Designing a minibinder for a Bifidobacterium antidote protein

How do you grip a surface where oily rings sit beside negative charges? Aromatic side chains favor being covered, while carboxylates are costly to pull out of water unless they get a polar partner in return. That is the problem posed by this site, part loop and part helix, on an addiction module antidote protein from an unclassified Bifidobacterium. All structures and binding outcomes here are computed predictions, and none has been measured.

The target sequence: METAMKKPAPTNETFSEFNVSDYLNTKEDAENYLKEVIAEADGIEDEDEATSMIVAALGEVAKAQKKMTSIADRANVGRSSLYKSLKKGANPSFRTVYSALRELFGGASPLLPRQVA

The starting binder, a helical protein of 93 residues: SLKEFLELLREEVRKVIKEAEESMSAKEYVKKLKKRIKKNPEIKKYQKKYKNTQPAPIENIIGFVYIQRALQGGSKDKILKEVDKYFDKGKLN

This is the structural model for those sequences.
Amino acid sequence: METAMKKPAPTNETFSEFNVSDYLNTKEDAENYLKEVIAEADGIEDEDEATSMIVAALGEVAKAQKKMTSIADRANVGRSSLYKSLKKGANPSFRTVYSALRELFGGASPLLPRQVA
Amino acid sequence: SLKEFLELLREEVRKVIKEAEESMSAKEYVKKLKKRIKKNPEIKKYQKKYKNTQPAPIENIIGFVYIQRALQGGSKDKILKEVDKYFDKGKLN
């Protein structure tokens, strides 16, 4: 007997929903992610598009590592304001970006080129 | 079935990884995957059938492929292992 009381999609429940933040819980993984995004942005001519990619990636890392409050404190901005400034299309001040890098990584190491193995 | 759709997608993802040059970026992986999906008529059939499925399988898989290339440093064996884990999780009832 089939039950139709719960209407999921016609899948075996979930093809695991992808949330990038689920993969960014360690500093190493977050740094590798940021370096990949920055390398991609380096090849983009549109400054707004390139910047937006990096800003959004930083926001995903900050969320994954649960550092939004501590970054806001370091940057001396409101938490809501920080959240908005680390989204795609935002243009945060360098102070905000650097505060995030210091809080997440102790410095700007994600801006350095990826090391060859 | 959705299972068949996901298996077609897995195989296209595996082909992209196996054919990739070692220097190929995550963006390039995604670009090749999108091209392969676009060319596959069986996937087009399933795209129409499952256009309302949540989460959207193709968009989900694209995000997953990007992040795995980024995290695994271009190691094909590590990426293939994570891909199969991801699809097996989605296949297991």

Each step mutates the template, meaning the best design so far, and is judged against it. Mutations are always in the binder.

Step 1. Problem: The binder's Ala70, in helix 4, rests against the target's Glu36. Does Ala70Glu leave the target bound more firmly? Solution: No, less firmly, by prediction. The variant has no reliable pose, so its contacts are unknown. A likely cause is that a longer, negative side chain arrives beside a target carboxylate. The template stays.

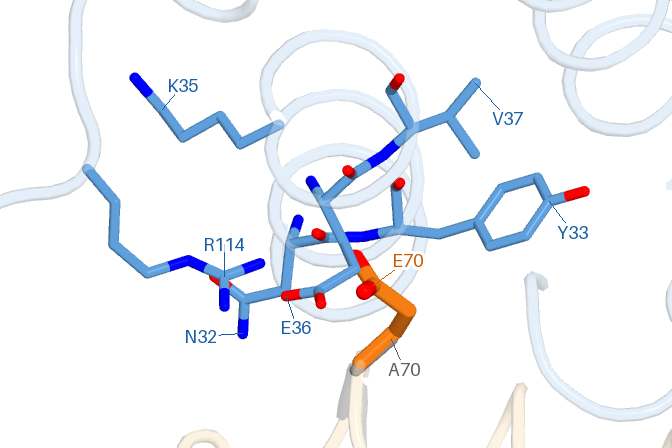
Ala70Glu overlaid near the target's Tyr33 and Glu36, with the old side chain gray, the new one orange and target residues blue. Dashes in these pictures mark polar contacts in a single prediction; the text goes by what most predictions agree on, which may be fewer bonds.

Step 2. Problem: Ala70Asp puts a shorter acid in place of the same methyl group next to the target's Glu36. Is the binder improved? Solution: It appears not; predicted binding worsens, again without a dependable pose. Shortening the acid is no remedy, which suggests that the charge, or any bulk beyond alanine, is unwelcome. Ala70 remains.

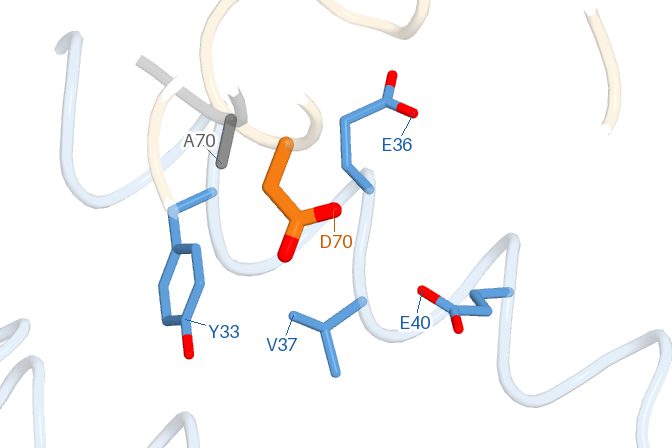
Ala70Asp beside the target's Tyr33, Glu36 and Glu40.

Step 3. Problem: Asn60, in helix 4, touches the target's Phe15, Glu17 and Phe18 and hydrogen bonds to the backbone of Ser16 and Phe18. What does Asn60Leu do to target engagement? Solution: Probably weaker engagement, and no trustworthy pose emerges. Leucine is similar in size but cannot make those hydrogen bonds, so it may leave the loop's backbone covered and unpaired. Asn60 is retained.

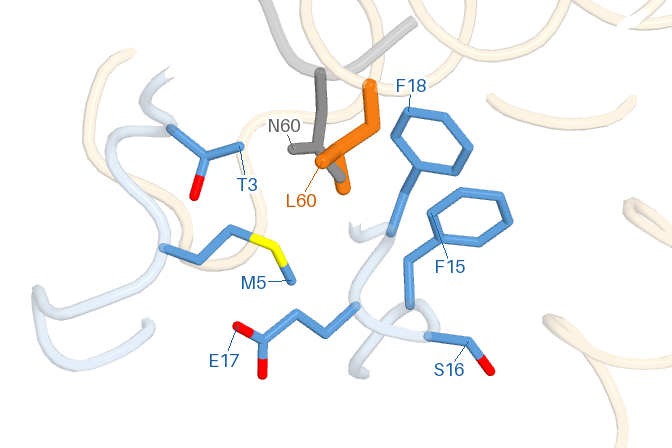
Asn60Leu by the target's Phe15, Ser16, Glu17 and Phe18.

Step 4. Problem: Leu71, further along helix 4, lies against the target's Tyr23 and Asp29. Would Leu71Asn be worth keeping? Solution: No, predicted binding declines, and the binder's placement becomes uncertain. A polar amide is presumably a poorer cover for the tyrosine ring, and asparagine is also less comfortable in a helix. The template keeps leucine.

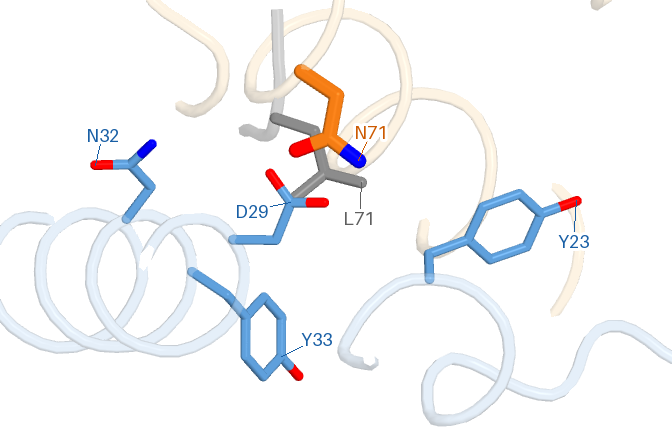
Leu71Asn near the target's Tyr23 and Asp29.

Step 5. Problem: Glu59 is in helix 4 but has no consistent contact with the target. How does Glu59Arg alter the interaction? Solution: The modelled interaction is enhanced, and this variant becomes the template. Arg59 has no regular partner either, so contacts don't explain the gain. Reversing a negative charge may help at a distance, since the target is rich in acids.

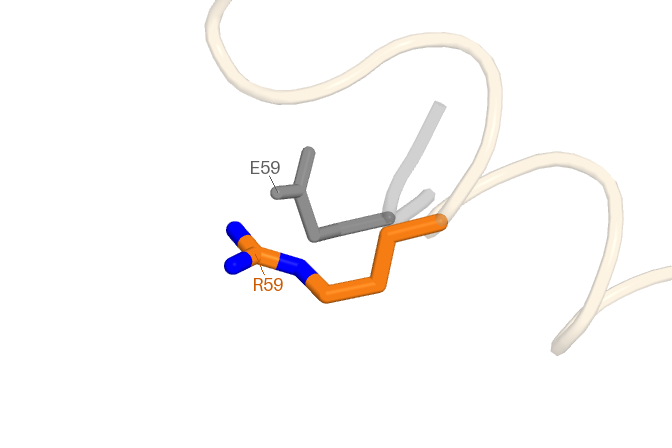
Glu59Arg, with no target residue close enough to draw.

Step 6. Problem: Ser25, in the loop before helix 2, only grazes the target's Glu36. Does Ser25Gln compromise recognition? Solution: No, predicted recognition improves. Gln25 hydrogen bonds to the backbone of the target's Ala39, and elsewhere the binder's Leu2 meets the target's Glu13. The longer side chain seems to span a gap that serine cannot. Gln25 joins the template.

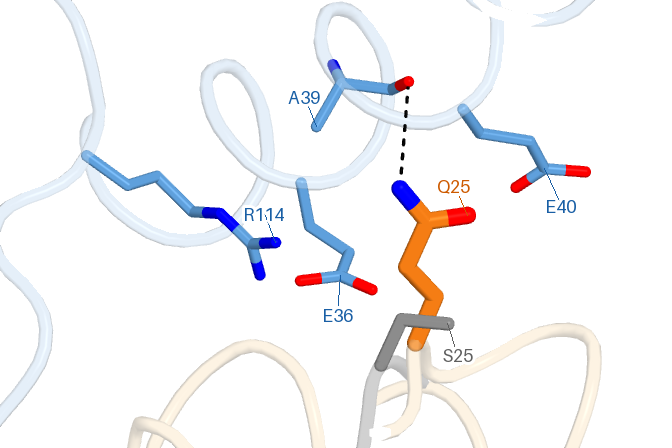
Ser25Gln among the target's Glu36, Ala39 and Glu40.

Step 7. Problem: Pro57, early in helix 4, brushes the target's Phe15. Is the target held more firmly after Pro57Ala? Solution: No, much less firmly in the prediction, which settles on no convincing pose. So light a contact hardly explains so large a loss. Proline's rigid ring may instead set the shape of this end of the helix. Pro57 stays.

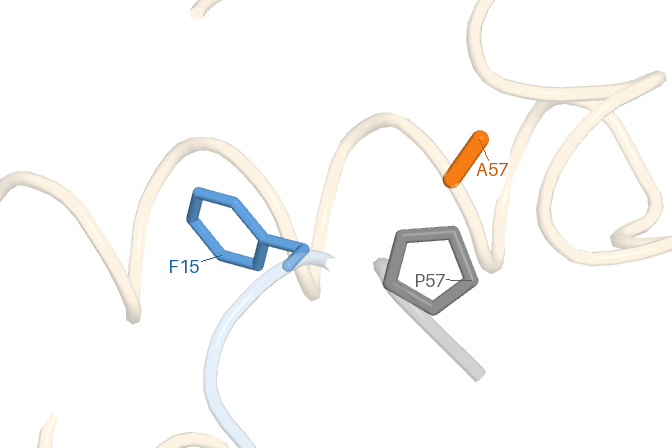
Pro57Ala overlaid next to the target's Phe15.

Step 8. Problem: In helix 4, Gln54 hydrogen bonds to the backbone of the target's Glu13, while Arg69 forms a salt bridge with Glu36 and lies near the like-charged Arg114. Does Gln54Asn + Arg69Met improve the binder? Solution: It appears not; predicted binding worsens sharply, with no reliable pose. Methionine cannot form the salt bridge and asparagine has less reach, but this pair alone cannot assign blame. Both are discarded.

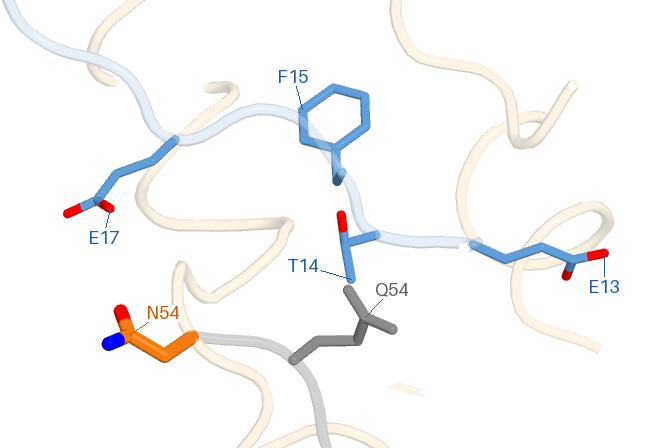
Gln54Asn overlaid near the target's Glu13, Thr14 and Phe15.

Step 9. Problem: Gln54Ser changes only the residue that bonds to the backbone of the target's Glu13. What follows for engagement? Solution: Probably stronger engagement, so Ser54 enters the template. Serine has no lasting target contact, and the binder's Leu2, Leu6 and Phe64 lose their contacts with the target's Glu13, Phe15 and Phe18, respectively. The contacts don't account for the gain, though the Gln54 hydrogen bond is evidently dispensable.

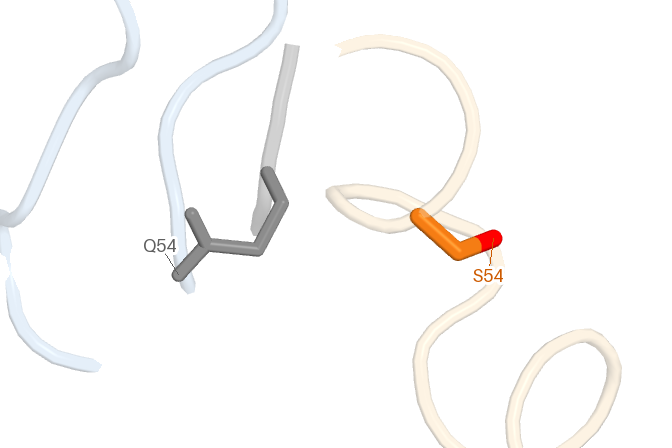
Gln54Ser, with the old binder laid onto the new pose and no target residue in range.

Step 10. Problem: Ala70 now nestles against the target's Tyr33 and Glu36, and its backbone hydrogen bonds to Arg114. Is Ala70Pro worth adopting? Solution: No, predicted binding declines steeply and no credible pose is found. Proline lacks the amide hydrogen a helix needs and probably distorts helix 4. Together with the two acids, this points to a spot suited to a small, helix-friendly residue. Alanine stays.

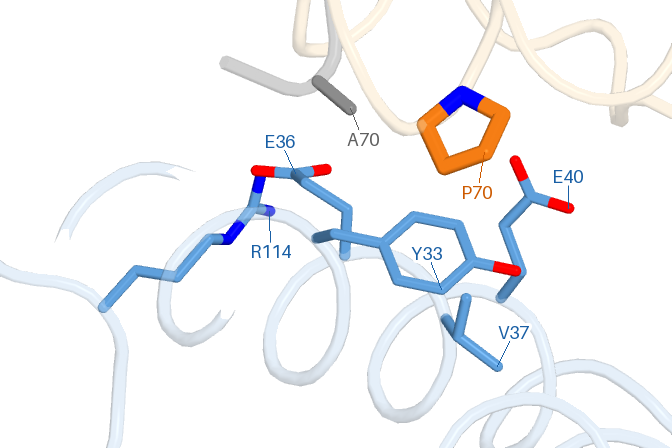
Ala70Pro by the target's Tyr33, Glu36 and Arg114.

Step 11. Problem: In helix 4, Ala56 touches the target's Phe15 and Phe64 touches its Tyr23. How does Ala56Arg + Phe64His alter the interaction? Solution: It is predicted to be enhanced, and both mutations carry forward. Arg56 lies along the target's Asn12, Phe15 and Glu17 and hydrogen bonds to the Phe15 backbone. His64 keeps the Tyr23 contact, and the binder's Asn93 gains a hydrogen bond to the target's Ser16. Arginine's reach and charge plausibly suit this loop, but the credit cannot be divided.

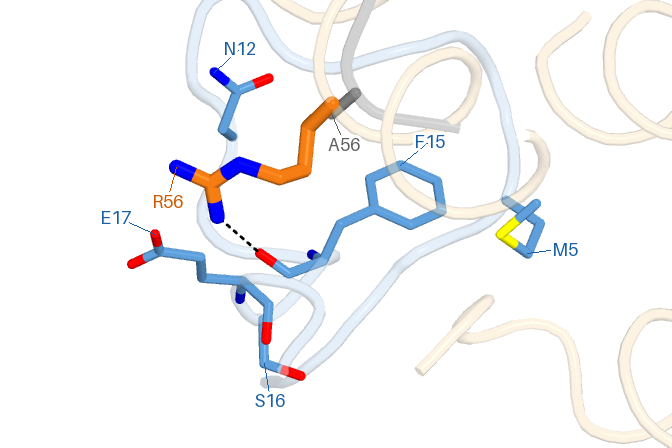
Ala56Arg alongside the target's Asn12, Phe15 and Glu17.

Step 12. Problem: Arg69 pairs with the target's Glu36 in a salt bridge. Does Arg69Gln compromise recognition? Solution: Yes, predicted recognition is severely compromised, leaving no dependable pose. Glutamine is polar but shorter and uncharged, so the ion pair probably matters. That also fits the methionine result in step 8, although it does not clear Asn54. The template keeps Arg69.

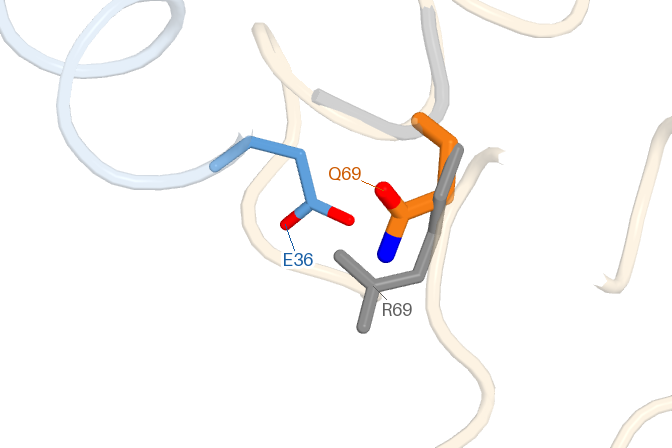
Arg69Gln overlaid opposite the target's Glu36.

Step 13. Problem: Phe5, in helix 1, has no regular contact with the target. Does Phe5Tyr give a firmer hold? Solution: No, the computed hold is less firm. Tyr5 also stays off the target, but the pose moves. The target's Phe15 loses the binder's Leu2 and Arg56 and gains Ile61 and Tyr86, while Asn60 picks up the target's Glu17. The added hydroxyl may act indirectly by disturbing the binder's own packing. Phe5 remains.

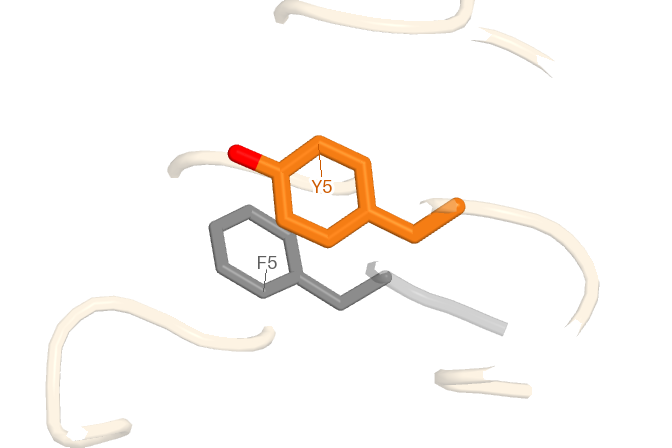
Phe5Tyr, with no target residue near enough to show.

Step 14. Problem: Tyr86, in helix 5, lightly touches the target's Phe18 and Tyr23. Is the binder improved by Tyr86Phe? Solution: It appears not; modelled binding worsens. Phe86 has no consistent contact, the binder shifts, and its Asn93 lets go of the target's Ser16. The hydroxyl may help position the binder's tail, though the contacts do not show how. Tyrosine is kept.

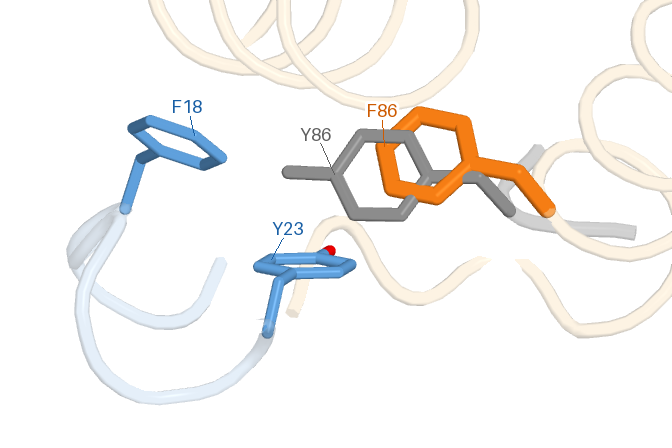
Tyr86Phe near the target's Phe18 and Tyr23.

Step 15. Problem: Tyr66, in helix 4, packs against the target's Tyr33 and Glu40 and hydrogen bonds to the latter. What does Tyr66Lys mean for engagement? Solution: Probably far weaker engagement. Lys66 does form a salt bridge with Glu40, but the Tyr33 contact goes and the pose changes. The binder's Gln25, Arg56 and Leu71 also lose their links to the target's Ala39, Glu17 and Asn32, respectively. An ion pair apparently cannot replace a ring that both packs and hydrogen bonds. Tyr66 stays.

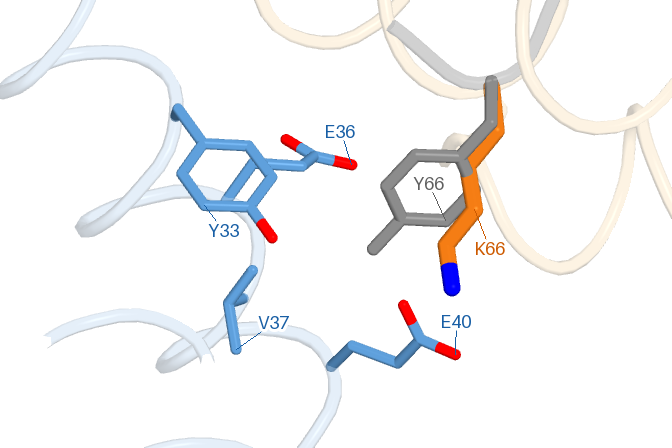
Tyr66Lys beside the target's Tyr33 and Glu40.

Step 16. Problem: Arg56 runs along the target's Asn12, Phe15 and Glu17, bonding to the Phe15 backbone. Would Arg56Ile be worth keeping? Solution: No, binding is expected to decline. Ile56 finds no stable contact and the binder moves, parting its Leu2 from the target's Phe15 and its Asn93 from Ser16. This supports a role for arginine's length and polar tip, without revealing what His64 contributes. Arg56 is retained.

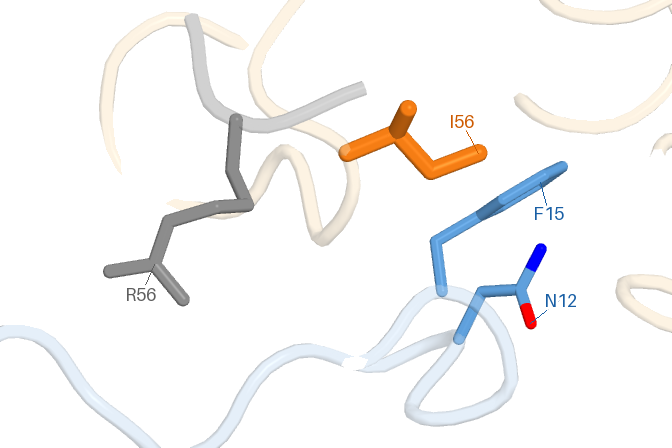
Arg56Ile near the target's Asn12 and Phe15, with the old binder laid onto the new pose.

Step 17. Problem: Ser54 has no regular target contact, and Lys91, in the binder's tail loop, skims the target's Thr14 and Phe15. How does Ser54Gln + Lys91Met alter the interaction? Solution: The predicted interaction is greatly diminished. Neither new residue holds a contact, the pose shifts, and the binder's Leu2 and Arg56 come away from the target's Phe15. Undoing step 9 and removing a positive charge could each contribute, but their effects are not separated here. Neither mutation is kept.

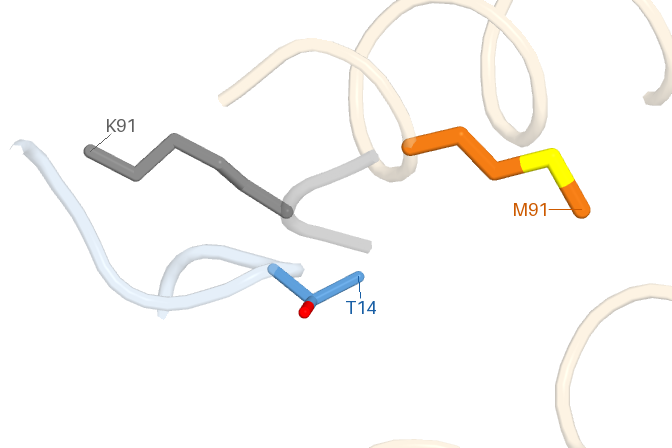
Lys91Met near the target's Thr14, with the old binder laid onto the new pose.

The best design overall is the template from step 11, carrying Ser25Gln + Gln54Ser + Ala56Arg + Glu59Arg + Phe64His. It is predicted to bind far better than the starting design, and its interface is modelled with confidence.

The final sequence: SLKEFLELLREEVRKVIKEAEESMQAKEYVKKLKKRIKKNPEIKKYQKKYKNTSPRPIRNIIGHVYIQRALQGGSKDKILKEVDKYFDKGKLN

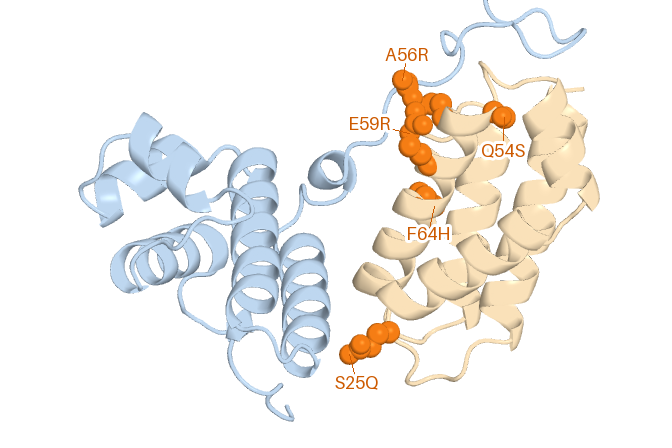
The whole final complex, with the target pale blue, the binder pale orange and the side chains that differ from the start as orange spheres.

What does this target want? Along its helices, the predictions favor binder helix 4 supplying an arginine at 69 for the target's Glu36, a tyrosine at 66 for Tyr33 and Glu40, a small alanine at 70 and a nonpolar leucine at 71. The binder's Ile67, never varied, covers the target's Phe18, Val20, Tyr23 and Tyr33, and His64 also meets Tyr23. Beside them, a glutamine at binder position 25 reaches the backbone of the target's Ala39.

Along the target's loop, the predictions favor side chains that hydrogen bond to backbone, namely the binder's Asn60 and Arg56, while its Leu2, Leu6, Pro57 and Leu92 gather around the target's Phe15. They also prefer Ser54, Arg59, Phe5 and Tyr86 in the binder, for reasons that direct contacts leave unclear. They argue against acids or proline at 70, nonpolar replacements at 56 and 60, asparagine at 71, losing the charge at 69 or the proline at 57, and trading the ring at 66 for a salt bridge.